The target is transcription elongation factor GreA from the Pseudomonas fluorescens group.

Target sequence: MTTIAITTRGEKRLKEELAHLKTITLPDIAEKLRTYNIESTEYKSIEEQQGFALGRINGIETTLSAASIIDPSKMSYLNRVTFGATVTVENIDTSEVHQYQIVGDVEADLKTGLIPSSSPLSRALIGKMEGDLAIVNSSDGDIELEILKIEYI

Starting nanobody, numbered sequentially along its chain: QVQLVESGGGLVQAGGSLRLSCAASGFTFSTRAMGWYRQAPGKEREFVAAINWNGRRTYYADSVKGRFTISRDNAKNTVYLQMNSLKPEDTAVYYCAVRWGGFGSSRGLYGYWGQGTQVTVSS

Structure prediction before any mutation:
């Protein structure tokens, strides 16, 4: 049995999505299936939506049942980057400063800086300490990042 | 295997100077922050100075600011501590380390220390 790490925030978000799927999305789909002709293209489209929703429900339930829940706010004793760390980095070439949090793959959101723990960026950061250089290999060449700050929040 | 070997300690009179060296091996030195720590008899190990991977950022404990200078030579895998205007209260075993924590000290899951070098400052 494989344990999946997710943060306390990721667990909350998955539970909220699960509740929405079960109490809003599925009942809405069920009503639509009652109103369309079973042979119509609309009915078949709604059946596909139902399949997707049921698959998503099963996926969330499987994830939550296998999850190891990590609360980053209780890890402030750590001085190195690990799962759950919020890391401020400076790109050596551009001087741009970015902030990322390393989270479970199922809760990642690149738009808000939540990077999956399996990503090349996360792998380069894990194990580093403040003042270290992290090197991220990419198809466009290596990206060099200095670790400026490590927080657990 | 990580190895850190400190040298340059000794007996010196107050007001004198010493330069400590730390030769590092067993890891990629040029990408790691380094630090100096010291431990006087009967006291906890305390932070002295730290330097980032390329040497452009340095940090010092308040008790040593203006007197001590940390530097590094990535070509030689060596970190240095120039200690000037030494005082009897600087007497301690000095350790170099892969940076142990943030500024002011914290615990980490990993930390390699050298065996230390004794600095004794007589009044």
């Amino acid at each position: 049995m494989t344990t999946i790490a997710i943060t306390t925030r990721g667990e909350k978000r998955l539970k909220e999505e699960l509740a929405h799927l079960k109490t809003i999305t599925l009942p809405d789909i069920a009503e639509k299936l009652r109103t369309y002709n079973i042979e119509s293209t609309e009915y078949k489209s709604i059946e596909e939506q139902q399949g997707f929703a049921l698959g998503r429900i099963n996926g969330i339930e499987t994830t939550l049942s296998a999850a190891s829940i990590i609360d980053p706010s209780k890890m402030s004793y750590l001085n190195r980057v690990t799962f759950g760390a919020t890391v401020t980095v400076e790109n050596i070439d551009t001087s741009e400063v970015h902030q990322y949090q390393i989270v479970g793959d199922v809760e990642a959101d690149l738009k808000t800086g939540l990077i999956p723990s399996s990503s090349p960026l996360s792998r380069a950061l894990i194990g580093k300490m403040e003042g270290d250089l992290a090197i991220v290999n990419s198809s466009d060449g290596d990206i060099e990042l200095e670790i400026l700050k490590i927080e657990y929040i | 295997q990580v190895q850190l070997v400190e040298s340059g300690g000794g007996l010196v009179q107050a007001g004198g100077s010493l330069r400590l060296s730390c030769a590092a091996s067993g890891f990629t030195f040029s990408t790691r922050a380094m630090g100096w720590y010291r431990q006087a008899p009967g006291k906890e190990r305390e932070f002295v100075a730290a330097i980032n991977w390329n040497g452009r950022r340095t940090y010092y404990a308040d008790s040593v600011k203006g007197r001590f200078t940390i530097s590094r030579d990535n070509a030689k895998n060596t970190v240095y501590l120039q200690m000037n205007s030494l005082k009897p209260e600087d007497t301690a075993v000095y350790y170099c380390a892969v940076r142990w924590g943030g500024f002011g000290s914290s615990r980490g899951l990993y930390g390699y220390w050298g065996q230390g070098t004794q600095v004794t400052v007589s009044s």

Every structure and binding outcome here is a computed prediction, not a measurement.

Suppose the binder's arginine 32 goes to threonine and alanine 33 to leucine: is it predicted to bind more poorly? Yes, far more poorly. In the starting design's CDR1, Arg32 forms a salt bridge with the target's Asp132, while Ala33 rests against target Gly131 and hydrogen bonds to Asp132 through its backbone. The variant has no reliable placement, so either swap could be responsible. The starting sequence remains the working design.

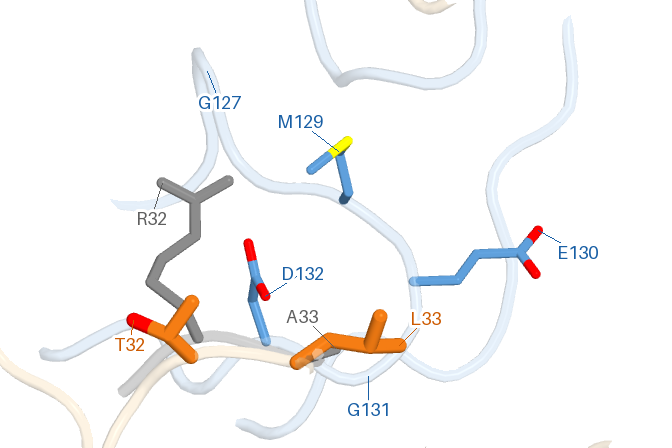
Arginine 32 to threonine and alanine 33 to leucine near target Gly131 and Asp132, with old side chains gray, new ones orange and target residues blue. Only one of the repeated predictions is pictured each time, with dashes for its possible hydrogen bonds; the text follows the consensus of the predictions, so the two can differ.

Does arginine 32 to threonine with valine 98 to phenylalanine make a better, worse or equivalent binder? A better one, by prediction. Thr32 gives up the salt bridge and only grazes the target's Asp132. In CDR3, Val98 has no steady contact, whereas Phe98 just reaches target Met129, and the binder shifts position. These light contacts hardly explain the gain, but the salt bridge looks dispensable, casting suspicion on Leu33 in the previous variant. Both swaps enter the working design.

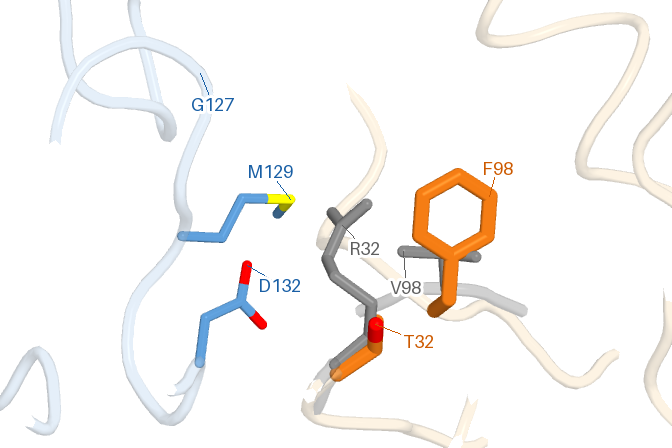
Arginine 32 to threonine and valine 98 to phenylalanine, with target Met129 and Asp132.

Is threonine 31 to isoleucine plus arginine 99 to glutamine predicted to improve on the working design? No, it is a large step backward. Thr31 in CDR1 lies against the target's Leu133, their backbones hydrogen bonded. Arg99 in CDR3 leans on target Met129, near the like charge of target Arg80. Glutamine should remove that repulsion, yet no convincing complex emerges, and the two swaps' effects cannot be separated.

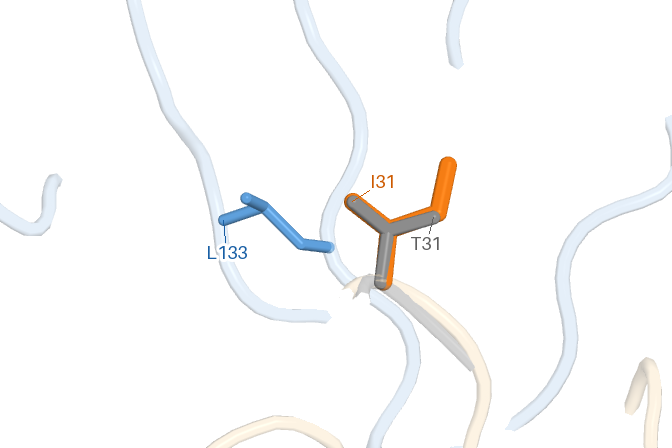
Threonine 31 to isoleucine beside target Leu133, overlaid on the earlier pose.

What's the verdict on threonine 31 to isoleucine with tyrosine 112 to leucine? Unfavorable, with weaker predicted binding. Ile31 keeps both the backbone bond and the packing with target Leu133, and CDR3 position 112 has no steady contact before or after. The binder moves, however, and its Arg99 comes away from target Met129. An indirect effect on how CDR3 sits is one possibility. Neither swap is kept.

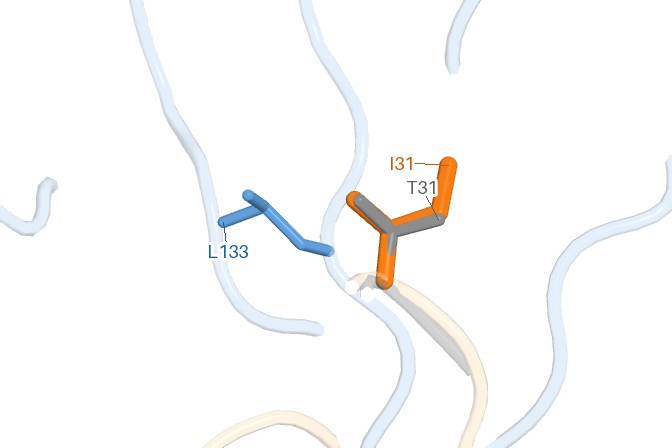
Threonine 31 to isoleucine next to target Leu133.

Does arginine 57 to phenylalanine, together with phenylalanine 98 to tryptophan, favor or disfavor binding? It strongly disfavors modeled binding. Arg57 in CDR2 forms salt bridges with the target's Glu90 and Glu146, which an uncharged ring cannot replace. Tryptophan also adds bulk where Phe98 only brushes target Met129. The variant finds no dependable pose, and the lost charge pairing is a plausible but unproven cause.

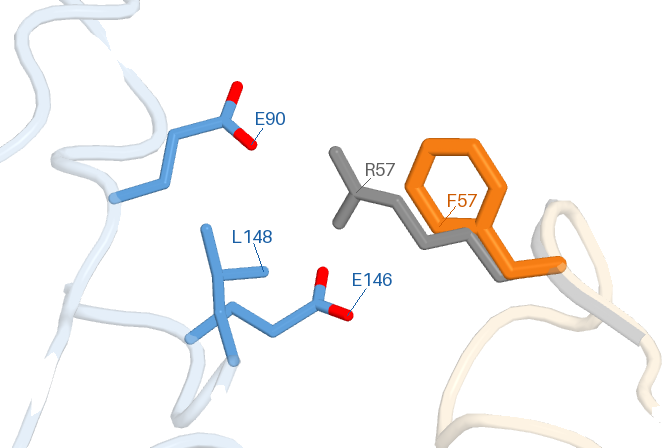
Arginine 57 to phenylalanine near target Glu90, Glu146 and Leu148, overlaid on the earlier pose.

Are threonine 32 to lysine and tryptophan 53 to arginine expected to increase affinity? No, a large decrease is expected. Thr32 makes little contact, but Trp53 in CDR2 nestles against the target's Ile92, Leu133 and Glu146, hydrogen bonds to Glu146 and pairs backbones with Gly131. Extra positive charge might seem suited to this acidic surface, but the variant cannot be placed with confidence. Arginine may be a poor substitute for a broad ring.

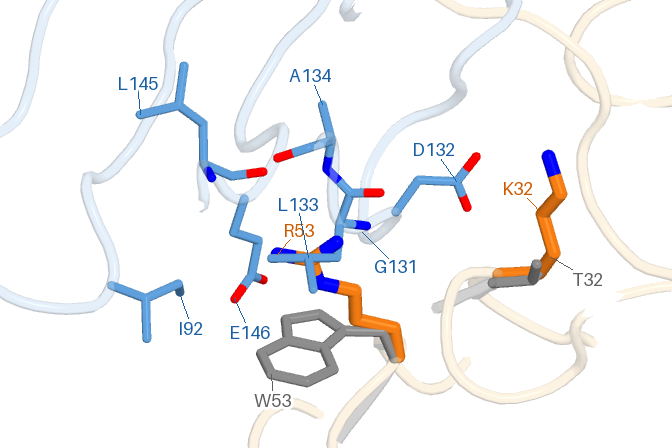
Threonine 32 to lysine and tryptophan 53 to arginine on the earlier pose, with target Ile92, Asp132, Leu133 and Glu146.

Suppose alanine 33 goes to tyrosine, phenylalanine 98 to serine and tryptophan 100 to threonine: does predicted binding suffer? Yes, severely. Ala33 sits directly against target Gly131, probably leaving little room for tyrosine. The CDR3 swaps remove two rings that lightly touch target Met129, with Trp100 also skimming Asn79. With no trustworthy structure for the variant, crowding at position 33 is only one candidate explanation.

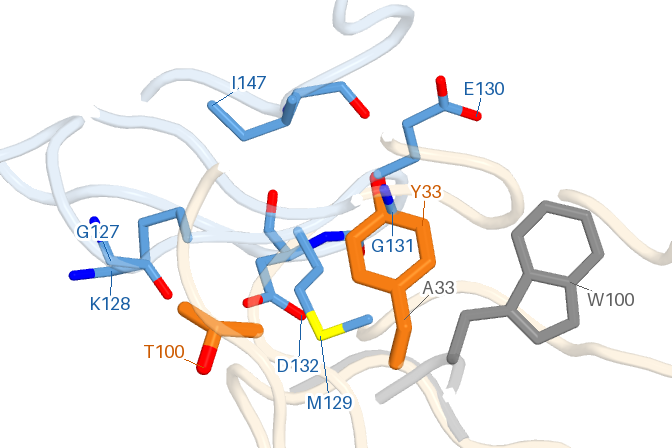
Alanine 33 to tyrosine and tryptophan 100 to threonine on the earlier pose, with target Met129, Glu130, Gly131 and Asp132.

How does alanine 33 to leucine with tryptophan 53 to glutamine compare: better, worse or equivalent? Far worse, in the prediction. Both original residues meet the target's Gly131, Ala33 by packing and Trp53 through its backbone. The swaps add bulk at the small position and remove the ring covering target Ile92 and Leu133. Either could spoil the fit, and no clear binding mode remains.

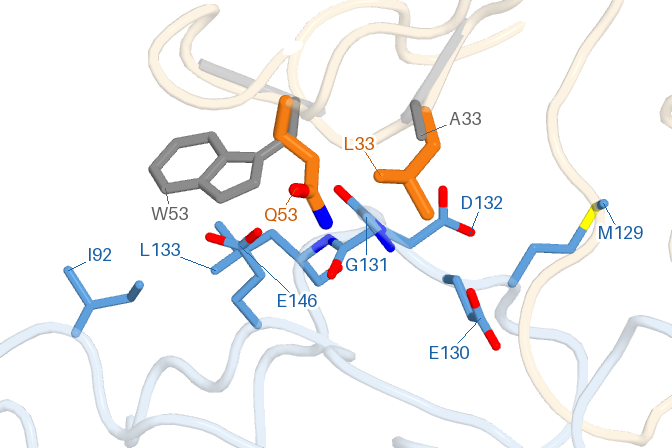
Alanine 33 to leucine and tryptophan 53 to glutamine on the earlier pose, near target Ile92, Gly131 and Leu133.

Would threonine 31 to isoleucine, alanine 33 to aspartate and arginine 57 to serine be a predicted improvement? No, a major setback. The variant has no reliable pose, but the old contacts suggest a charge problem. Asp33 would sit near the target's Asp132, and Ser57 cannot form salt bridges with target Glu90 and Glu146. Ile31, which preserved the contacts with target Leu133 earlier, has an unknown share in the loss.

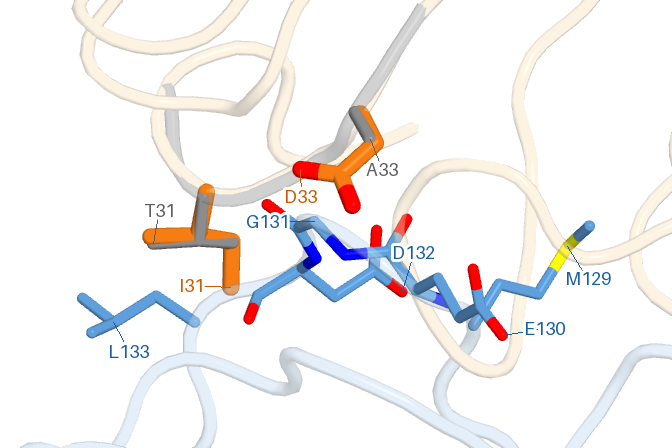
Threonine 31 to isoleucine and alanine 33 to aspartate on the earlier pose, with target Gly131, Asp132 and Leu133.

What's the verdict on alanine 33 to serine and asparagine 52 to serine? Unfavorable: computed binding weakens. Ser33 keeps alanine's contacts and adds hydrogen bonds to the target's Asp132 and Glu130 backbone, while the binder's Arg57 gains contact with target Leu148. In CDR2, Ser52 still touches target Gly131 but loses asparagine's hydrogen bond to Glu146. Added hydrogen bonds do not guarantee a gain, perhaps because polar groups must shed water to make them.

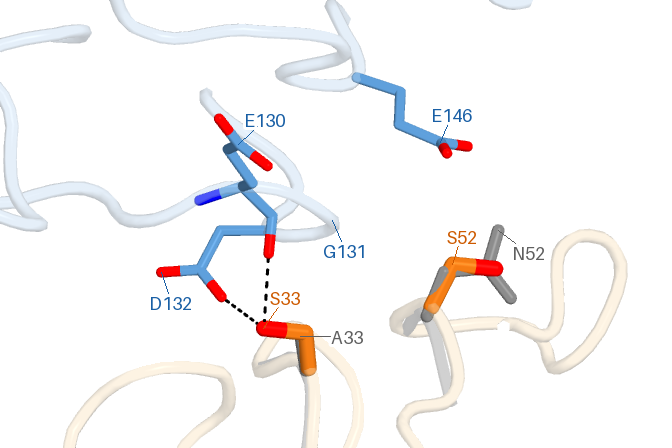
Alanine 33 to serine and asparagine 52 to serine, with target Glu130, Gly131, Asp132 and Glu146.

Does alanine 33 to serine with arginine 99 to lysine help or hinder binding? Neither, as predicted binding is about the same. Ser33 makes the same extra hydrogen bonds. Lys99 lies against target Glu130, leaving arginine's place near Met129 and Arg80, and the binder shifts, with its Phe98 settling onto Met129. Serine thus seems tolerable at 33, which tentatively implicates Ser52 in the previous variant. The working design stays unchanged.

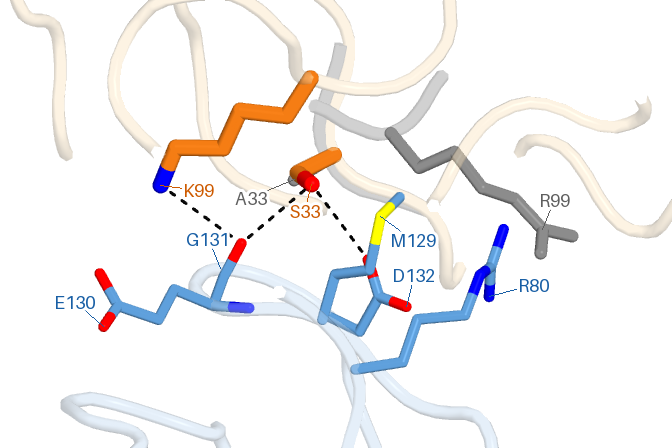
Alanine 33 to serine and arginine 99 to lysine, with target Arg80, Met129, Glu130 and Asp132.

Should alanine 33 to aspartate with arginine 57 to serine raise affinity? No, a steep drop is expected. This pair yields no credible complex even with Thr31 left alone, so the earlier collapse does not require Ile31. Placing an acid near target Asp132 while removing the partner of target Glu90 and Glu146 probably sets the binder against an acidic patch, though neither swap is tested alone.

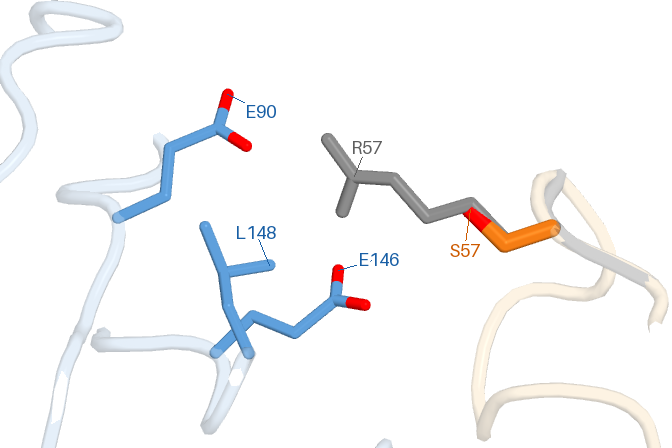
Arginine 57 to serine on the earlier pose, near target Glu90, Glu146 and Leu148.

Suppose tryptophan 53 goes to tyrosine and leucine 109 to aspartate: is the result a poorer binder? No, it is predicted to be a better one. Tyr53 keeps the backbone bond to target Gly131 and the packing against Leu133 and Glu146, but loses the Ile92 contact and the hydrogen bond to Glu146. CDR3 position 109 has no steady contact either way. The pose shifts, and the contacts do not reveal which swap helps. Both join the working design.

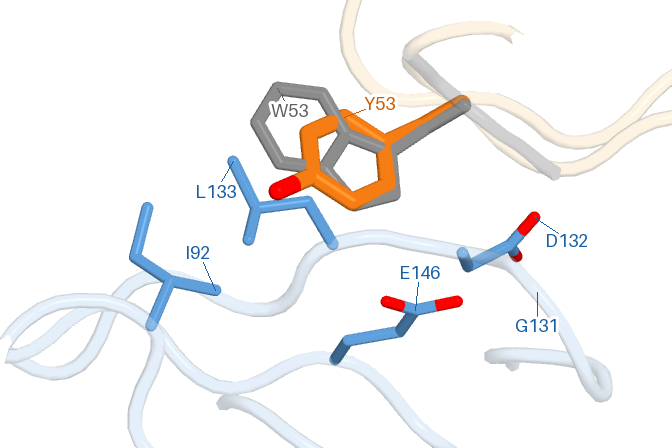
Tryptophan 53 to tyrosine among target Ile92, Gly131, Leu133 and Glu146.

Is the binder better, worse or equivalent with tyrosine 53 to serine and arginine 107 to tyrosine? Much worse, as modeled. Serine is too small to cover the target's Leu133 and Glu146 as Tyr53 does, while Arg107 in CDR3 has only a glancing contact with target Tyr77 to lose. The variant's placement is uncertain, but the result fits a pattern: every variant lacking an aromatic ring at 53 fares badly.

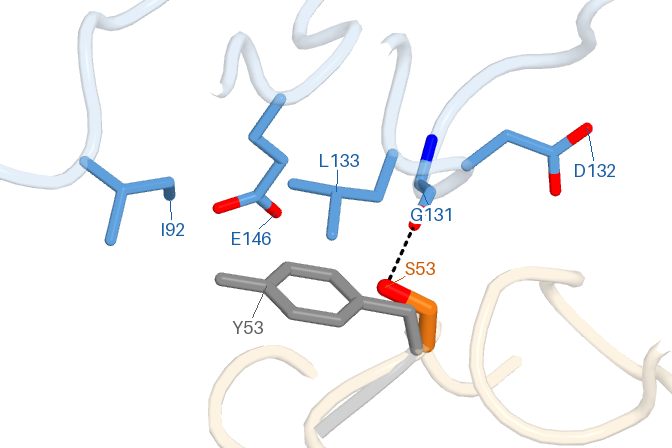
Tyrosine 53 to serine, with target Gly131, Leu133 and Glu146.

Are threonine 31 to asparagine and asparagine 52 to glutamine predicted to improve on the working design? No, they set it far back. Thr31 rests on target Leu133, and Asn52 fits against target Gly131 while hydrogen bonding to Glu146. The longer glutamine may not fit there, or asparagine may pack poorly on leucine. Without a dependable pose, the cause stays open.

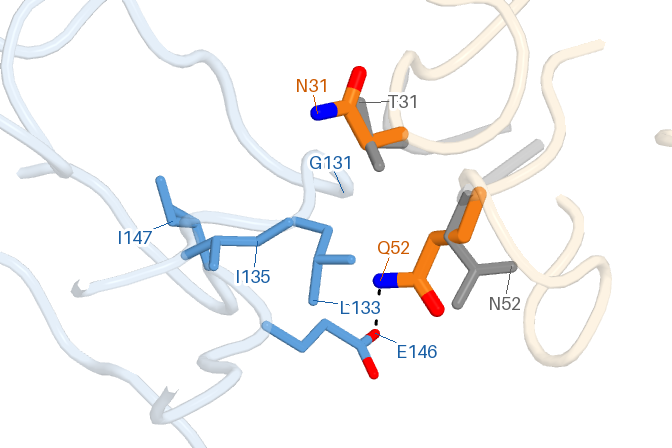
Threonine 31 to asparagine and asparagine 52 to glutamine, with target Gly131, Leu133 and Glu146.

What's the verdict on threonine 31 to histidine, asparagine 52 to aspartate and tryptophan 100 to aspartate? Favorable: predicted binding improves. His31 retains the backbone bond and packing with target Leu133 and also reaches Ile135. Where Trp100 lies on target Glu130, Asp100 contacts Asn79 and Met129 and forms a salt bridge with Arg80, a positive spot in this largely acidic site.

Asp52 stays against target Gly131, but trades its hydrogen bond to Glu146 for a close approach of like charges. As the binder shifts, its Arg56 gains salt bridges with target Glu90 and Glu146, perhaps offsetting that repulsion. Its Tyr53 also picks up target Asp132, and its Arg99 leaves Met129. No single swap can claim the gain, and all three are carried forward.

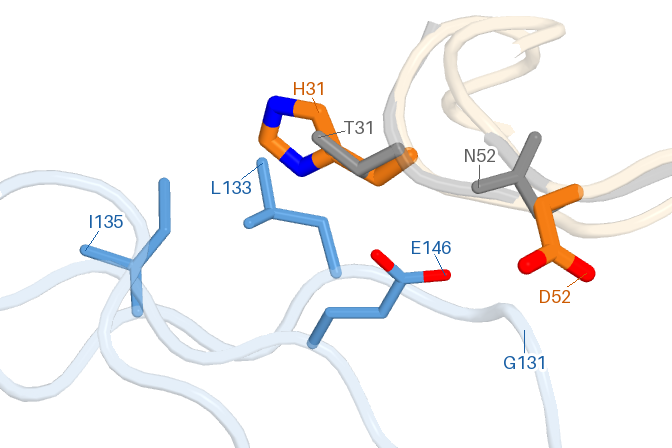
Threonine 31 to histidine and asparagine 52 to aspartate, with target Gly131, Leu133, Ile135 and Glu146.

This variant is the best design overall, with a confidently modeled interface and far better predicted binding than the start. It differs at His31, Thr32, Asp52, Tyr53, Phe98, Asp100 and Asp109.

Final sequence: QVQLVESGGGLVQAGGSLRLSCAASGFTFSHTAMGWYRQAPGKEREFVAAIDYNGRRTYYADSVKGRFTISRDNAKNTVYLQMNSLKPEDTAVYYCAFRDGGFGSSRGDYGYWGQGTQVTVSS

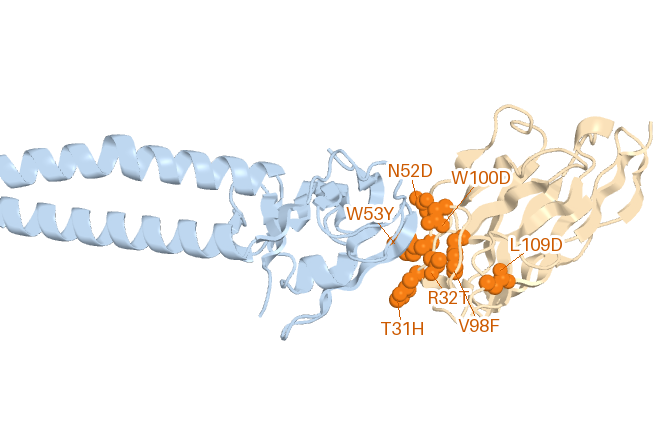
The whole final complex, with the target pale blue, the binder pale orange and side chains that differ from the start as orange spheres.

The predictions favor a binder that grips the target's Gly131 to Leu133 strand through backbone hydrogen bonds from positions 31, 33 and 53. Position 31 should pack against target Leu133, with histidine also reaching Ile135. Position 33 should be small and uncharged, alanine or serine, and 53 aromatic. Asparagine and aspartate both appear in favored designs at 52.

Around that core, the predictions favor matched charges: binder Arg56 and Arg57 facing target Glu90 and Glu146, binder Arg99 facing Glu130, and binder Asp100 facing Arg80, with Phe98 resting on target Met129. The swaps to avoid, each seen only in combination, are bulk or an acid at 33, isoleucine or asparagine at 31, serine or glutamine at 52, loss of the ring at 53 and loss of the positive charge at 57.